Side-chain replacements in an antibody Fv modelled against a PPC domain-containing protein

The target was a PPC domain-containing protein from Bacillota, possibly a single domain of it: MFFHKFGDTYAIRLERGEELAASLKELCVTERVRLGTLSGLGAMDHVVVGVYDLAEKRFCPNVFDEPLEMTGLEGSVTEREGEPYLHIHASFGRADGSVIGGHLSEARVSATAELFLRALAGRVGRVFDEETGLNLLDFRLEG

The starting Fv, numbered sequentially along each chain, was: VH: EVQLVESGGGLIQPGGSLRLSCAASGLTISLNPMHWVRQAPGKGLEWVSVLEIDDYTYYADSVKGRFTISRNNSKNTLYLQMNSLRAEDTAIYYCARRLITYLDSWGQGTLVTVSS VL: DIQMTQSPSSVSASVGDRVTITCRASQGIRNSLAWYQQKPGKAPQLLIYAADELRSGVPPRFSGSGSGTDFTLTITSLQPEDFASYYCQQLGKNVELTFGGGTKVEIK

All structures and changes in binding described here were predicted by computation, and none was measured.

The first candidate combined heavy-chain Tyr58 to Arg with light-chain Leu91 to Glu. In the starting design, the tyrosine, in CDR-H2, lay against target Phe59 and Pro61, and the leucine, in CDR-L3, against target Val63. The result was a large predicted loss, and the complex could not be modelled with confidence. Both replacements put a charge where a largely nonpolar side chain had met a nonpolar surface. This probably carried a desolvation cost, although either one could have been responsible. The starting design remained the current lead.

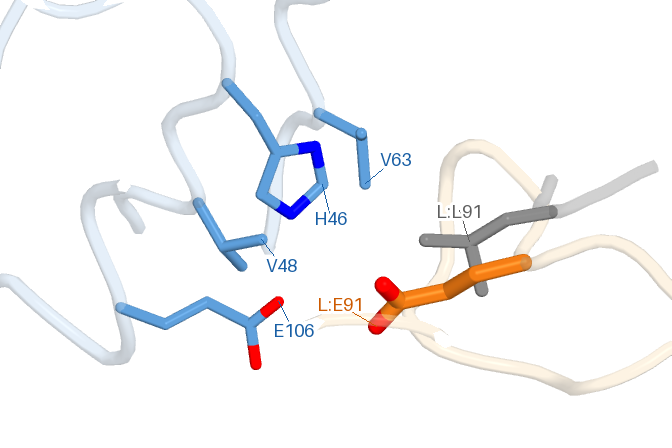
Light-chain Leu91 to Glu with target His46, Val48, Val63 and Glu106, showing the old side chain in gray, the new one in orange and the target in blue. Each close-up shows one of several predicted models, with close polar atoms joined by dashes; the text goes by what most predictions agree on, which may be fewer bonds.

The second candidate carried light-chain Arg30 to Asn and Lys93 to Phe. Arg30, in CDR-L1, had formed a hydrogen bond to the backbone of target Asp65 and rested on target Glu66. Lys93, in CDR-L3, had made a main-chain hydrogen bond with the backbone of target Val63. The pair was predicted to weaken binding severely, leaving no reliable pose, and was discarded. Asparagine lacks the reach and charge that suit arginine to this acidic patch, which may explain the result. Phenylalanine could in principle have kept the backbone bond, but its separate effect was unknown.

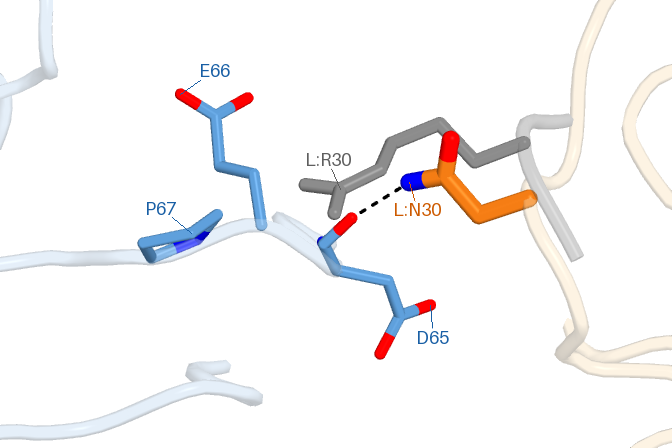
Light-chain Arg30 to Asn beside target Asp65, Glu66 and Pro67.

Next came heavy-chain Asp55 to Tyr with light-chain Gly92 to Ala. The aspartate, in CDR-H2, had formed a salt bridge with target Arg80, while the glycine, in CDR-L3, only grazed target Val63. This candidate scored far below the current lead in predicted binding and was not kept. Its placement on the target was uncertain. Tyrosine could not have supplied the negative charge for the salt bridge, and a methyl group at the glycine position may also have strained the loop.

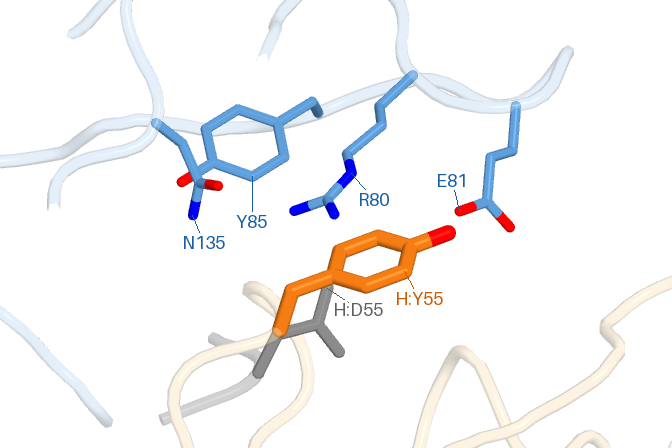
Heavy-chain Asp55 to Tyr with target Arg80, Glu81, Tyr85 and Asn135.

In the fourth candidate, heavy-chain Ile100 to Glu was paired with light-chain Lys93 to Ser. Ile100, in CDR-H3, had packed against target His46 and Arg108, and Lys93 had provided the backbone link to target Val63. The predicted effect was strongly negative, with no dependable model of the complex, so the current lead stood. Glutamate might have been expected to pair with the target's Arg108, but it also removed a nonpolar surface and brought an acid near target Glu106. The serine may have contributed as well.

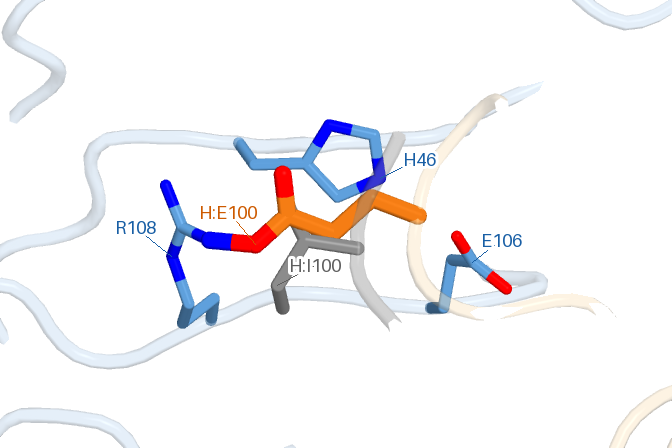
Heavy-chain Ile100 to Glu among target His46, Glu106 and Arg108.

The fifth candidate made heavy-chain Tyr58 to Phe and light-chain Asn94 to Thr. The tyrosine had covered target Phe59 and Pro61, whereas the asparagine, in CDR-L3, had only marginal contact with that proline. A large predicted loss followed, and both replacements were dropped. No trustworthy pose was obtained, and the earlier contacts did not explain why. Loss of the tyrosine hydroxyl was one possibility, and another was that the branched threonine disfavored a loop conformation open to asparagine.

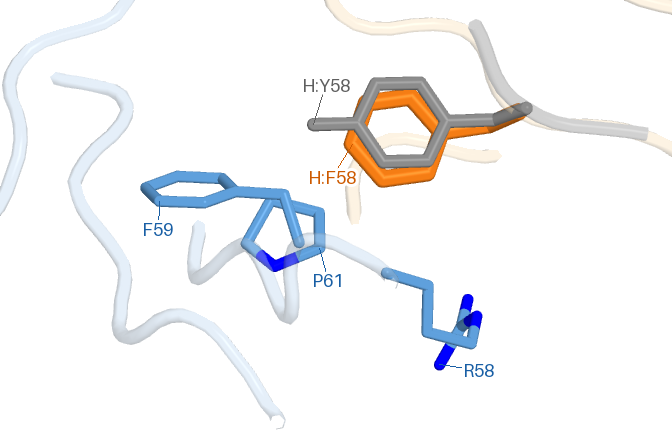
Heavy-chain Tyr58 to Phe, laid onto the earlier design's pose, with target Arg58, Phe59 and Pro61.

Heavy-chain Ile53 to Val and Thr101 to Ser were then tried together. Ile53, in CDR-H2, had skimmed target Glu19, Ala21, Ala22, Lys25 and Ser105, and Thr101, in CDR-H3, had lightly touched target His46 and Asp65. Predicted binding was essentially unchanged, and the current lead was retained. Val53 kept only a faint contact with target Lys25, while Ser101 formed a hydrogen bond to target Asp65. Light-chain Ser32 also gained a hydrogen bond and packing with that aspartate, and heavy-chain Glu52 settled against target Glu106. The added polar contacts may have been offset by the smaller surface of valine or by the close approach of the glutamates.

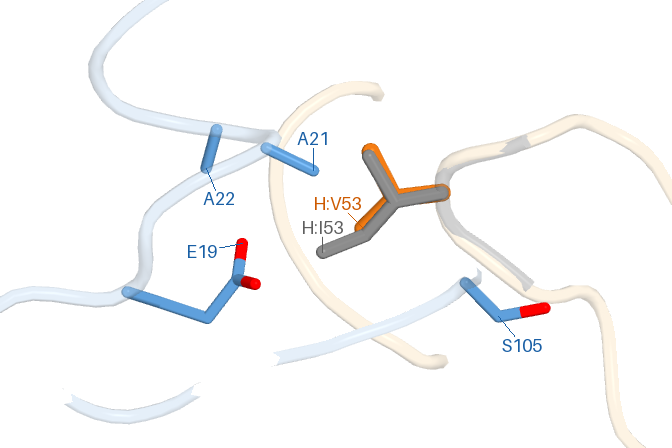
Heavy-chain Ile53 to Val near target Glu19, Ala21, Ala22 and Ser105.

The seventh candidate introduced heavy-chain Ile53 to Pro and Tyr58 to Lys. These replaced the loosely contacting isoleucine and the ring that lay on target Phe59 and Pro61. It scored far below the current lead in predicted binding, could not be positioned reliably and was set aside. Proline may have distorted CDR-H2 just before heavy-chain Asp54, which hydrogen-bonded to target His103 and Ser105. Lysine, like the arginine tried earlier, also offered a flexible cation to a nonpolar patch next to target Arg58.

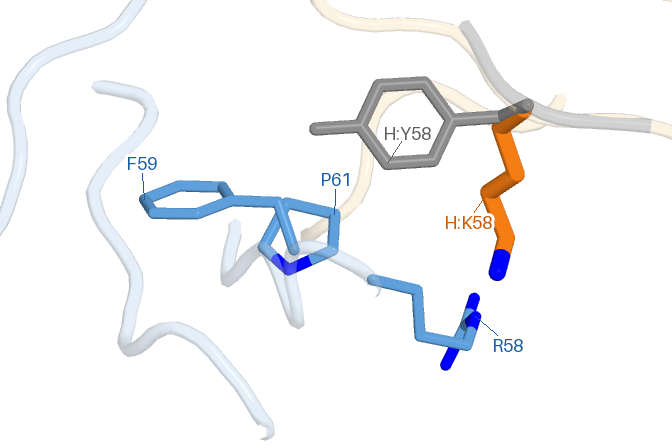
Heavy-chain Tyr58 to Lys, superimposed on the earlier design's pose, with target Arg58, Phe59 and Pro61.

The eighth candidate altered CDR-L3 through light-chain Lys93 to Arg and Glu96 to Pro. Lys93 had bonded to target Val63 through its backbone, and Glu96 had no persistent contact with the target. These replacements were predicted to weaken binding greatly and were not carried forward. The bound arrangement was again unresolved. Since arginine preserves the charge of lysine, the proline seemed the likelier cause, as it restricts the backbone and could have displaced neighboring light-chain Val95 from target Val48 and Pro61.

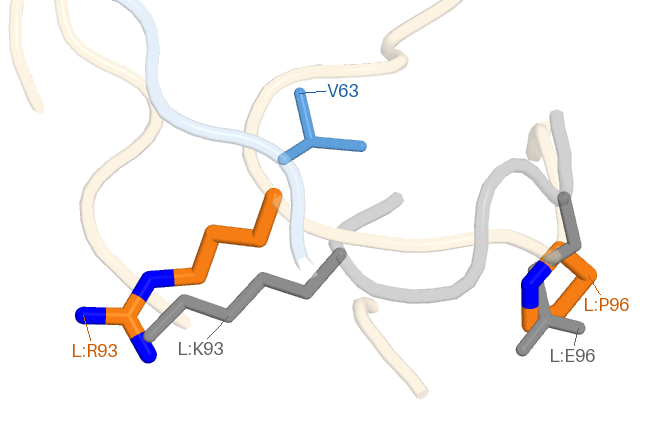
Light-chain Lys93 to Arg and Glu96 to Pro, laid onto the earlier design's pose, with target Val63.

The ninth candidate combined heavy-chain Leu31 to Tyr with Glu52 to Thr. Leu31, in CDR-H1, had packed against Ala22 and Lys25 on a target helix, and Glu52, in CDR-H2, had sat close to the like-charged target Glu106. There was a clear predicted gain, and this candidate became the current lead. Tyr31 lay against target Lys25 and Glu26, while Thr52 made no lasting contact with the target. Relief of the repulsion between the glutamates was a plausible reason, though the broad ring on the helix could also have helped.

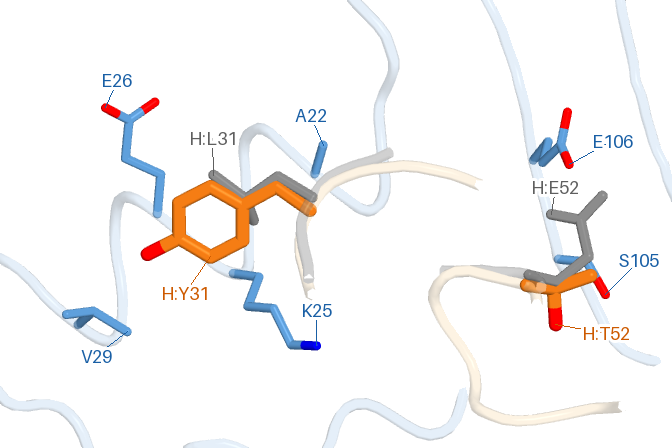
Heavy-chain Leu31 to Tyr and Glu52 to Thr with target Ala22, Lys25, Glu26, Val29, Ser105 and Glu106.

On this background, heavy-chain Tyr31 to Leu was combined with light-chain Lys93 to Arg. The tyrosine had rested on target Lys25 and Glu26, and the lysine had maintained its backbone bond to target Val63. The predicted effect was about neutral, so the current lead kept Tyr31 and Lys93. Leu31 contacted target Ala22, Lys25 and Glu26, and Arg93 preserved the backbone bond. This suggested that Thr52 mattered more than Tyr31 in the preceding gain, although the accompanying arginine prevented a clean comparison. It also fitted the idea that proline had disrupted the eighth candidate.

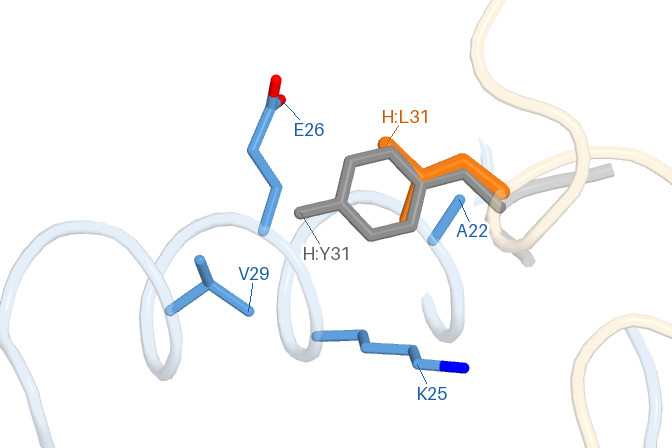
Heavy-chain Tyr31 to Leu beside target Ala22, Lys25, Glu26 and Val29.

The eleventh candidate carried heavy-chain Tyr31 to Ile and light-chain Leu91 to Tyr. The original side chains had met target Lys25 and Glu26, and target Val63, respectively. The outcome was a plain predicted loss, and neither replacement was adopted. Ile31 touched only target Lys25, Tyr91 reached target His46 as well as Val63, and light-chain Arg30 gained packing against target Asp65. Isoleucine, which branches close to the backbone, may have covered the helix less well than leucine or tyrosine. Alternatively, the ring at light-chain position 91 may have been too bulky despite its added contact.

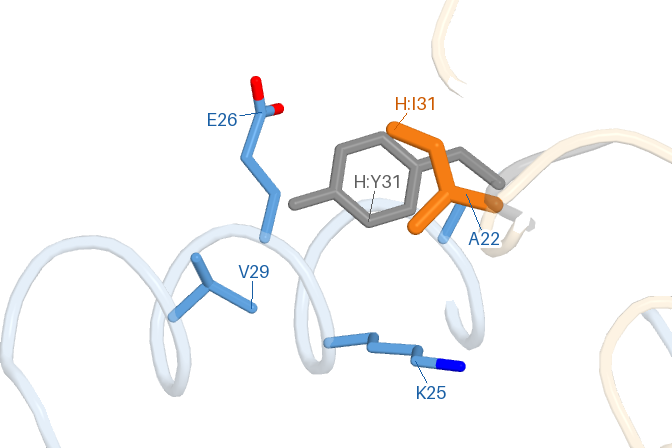
Heavy-chain Tyr31 to Ile with target Ala22, Lys25, Glu26 and Val29.

Heavy-chain Arg98 to Lys was examined alone. This CDR-H3 arginine had formed a salt bridge with target Glu106. The replacement was predicted to weaken binding sharply, and the arginine stayed. Lys98 nevertheless retained the salt bridge, and heavy-chain Tyr31 picked up contact with target Val29, so the contacts did not account for the size of the loss. Positive charge alone appeared insufficient. The longer reach and flat guanidinium group of arginine may have engaged the carboxylate better or helped to support the loop.

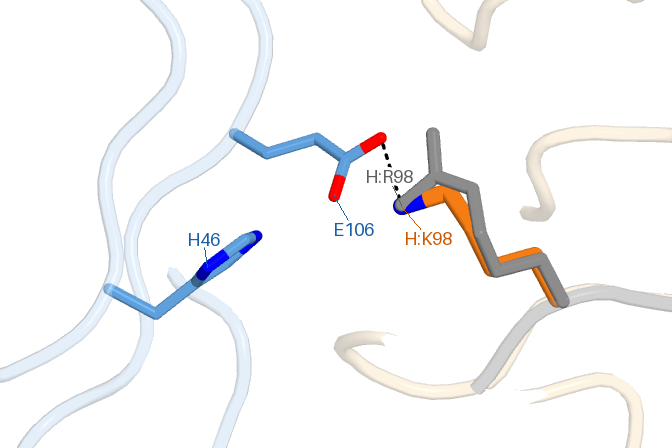
Heavy-chain Arg98 to Lys with target His46 and Glu106.

The thirteenth candidate joined heavy-chain Arg98 to Asn with light-chain Asn94 to Gly. The arginine had paired with target Glu106, and the asparagine had brushed target Pro61 and Val63. The predicted effect was strongly negative, no credible pose emerged, and the current lead was unchanged. Asparagine at heavy-chain position 98 offered neither the charge nor the length of arginine, consistent with the sensitivity seen with lysine. Glycine may additionally have loosened CDR-L3.

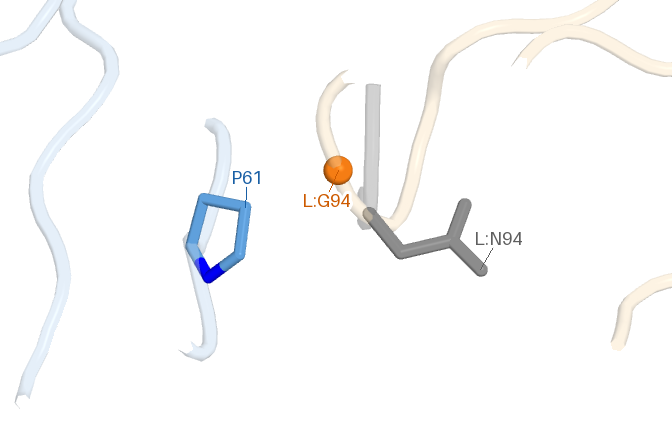
Light-chain Asn94 to Gly near target Pro61.

Heavy-chain Tyr58 to Phe was then paired with heavy-chain Thr101 to Leu. In the current lead, Tyr58 packed against target Pro61, and Thr101 lay at the edge of contact with target His46 and Asp65. This candidate scored below the current lead in predicted binding and was rejected. Phe58 kept the proline contact, showing that a pose was possible without the hydroxyl, and Leu101 packed against target His46. Leucine could not hydrogen-bond to the nearby target Asp65 and may have hindered its solvation, but a cost from the phenylalanine could not be excluded.

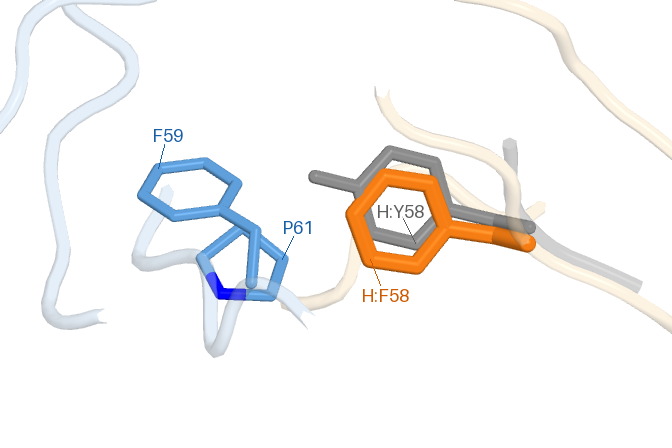
Heavy-chain Tyr58 to Phe beside target Phe59 and Pro61.

The fifteenth candidate made heavy-chain Asp55 to Glu and Ile100 to Val. Asp55 had formed the salt bridge to target Arg80, and Ile100 had lain against target His46 and Arg108. Together they were predicted to strengthen binding, and both entered the current lead. Glu55 and Val100 kept those same partners, while heavy-chain Tyr31 gained contact with target Ala22. Each replacement preserved the chemistry of its site and adjusted only the size. A longer acid or a smaller nonpolar group may have improved the fit, but their contributions were not separated.

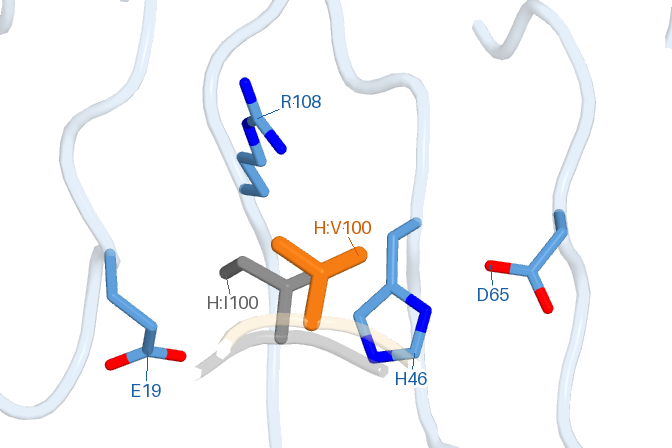
Heavy-chain Ile100 to Val with target Glu19, His46, Asp65 and Arg108.

The sixteenth candidate changed only heavy-chain Thr101 to Asn. The threonine had made little more than glancing contact with target His46 and Asp65. A predicted gain resulted, and the asparagine was carried into the current lead. Asn101 formed a hydrogen bond to target Asp65, while heavy-chain Asn73 lost its packing against target Glu83 but kept its hydrogen bond. The amide probably reached the carboxylate more readily than the threonine hydroxyl had. Serine had bonded to the same residue without a net predicted gain, though in a different background and alongside another replacement.

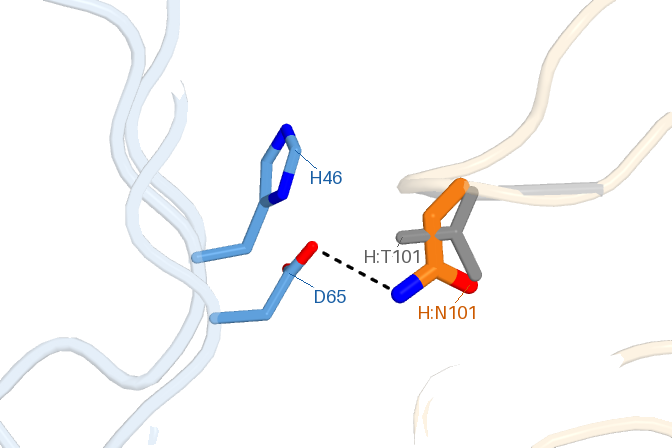
Heavy-chain Thr101 to Asn with target His46 and Asp65.

That candidate was the best overall, scoring far above the starting design in predicted binding, and its interface was modelled with confidence. It carried heavy-chain Leu31 to Tyr, Glu52 to Thr, Asp55 to Glu, Ile100 to Val and Thr101 to Asn, with the light chain unaltered.

Its sequence was: VH: EVQLVESGGGLIQPGGSLRLSCAASGLTISYNPMHWVRQAPGKGLEWVSVLTIDEYTYYADSVKGRFTISRNNSKNTLYLQMNSLRAEDTAIYYCARRLVNYLDSWGQGTLVTVSS VL: DIQMTQSPSSVSASVGDRVTITCRASQGIRNSLAWYQQKPGKAPQLLIYAADELRSGVPPRFSGSGSGTDFTLTITSLQPEDFASYYCQQLGKNVELTFGGGTKVEIK

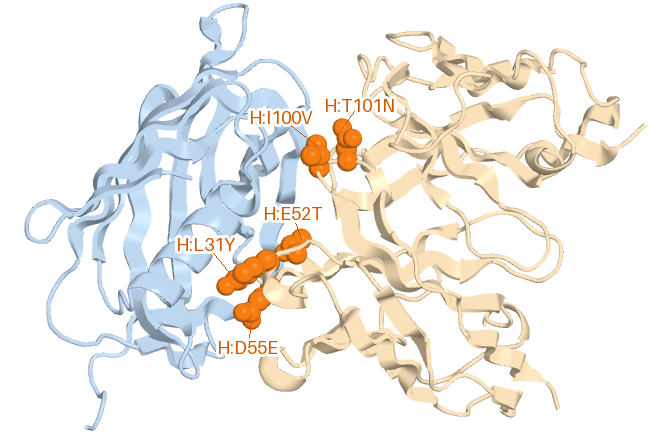
The whole final complex, with the target in pale blue, the Fv in pale orange and the side chains that differ from the start as orange spheres.

The predictions favored a binder that met the target's charged groups with well-matched partners. The clearest evidence, from single replacements, was for heavy-chain Arg98 opposite target Glu106 and heavy-chain Asn101 opposite target Asp65. Paired replacements supported a neutral residue at heavy-chain position 52, an acid at position 55 for target Arg80, valine at position 100 against target His46 and Arg108, and tyrosine or leucine at position 31 on the target helix.

The favored design also kept heavy-chain Tyr58 on target Pro61, light-chain Leu91 and the Lys93 backbone at target Val63, and light-chain Arg30 in a salt bridge with target Glu66. Heavy-chain Asp54, Tyr56 and Asn73 and light-chain Ser32 and Val95 contributed contacts but were never varied. The predictions argued against lysine in place of heavy-chain Arg98. Less certainly, because these came in pairs, they disfavored an acid at heavy-chain position 52, charges at the nonpolar contacts, prolines introduced into CDR-H2 or CDR-L3, and replacement of light-chain Gly92 or Asn94.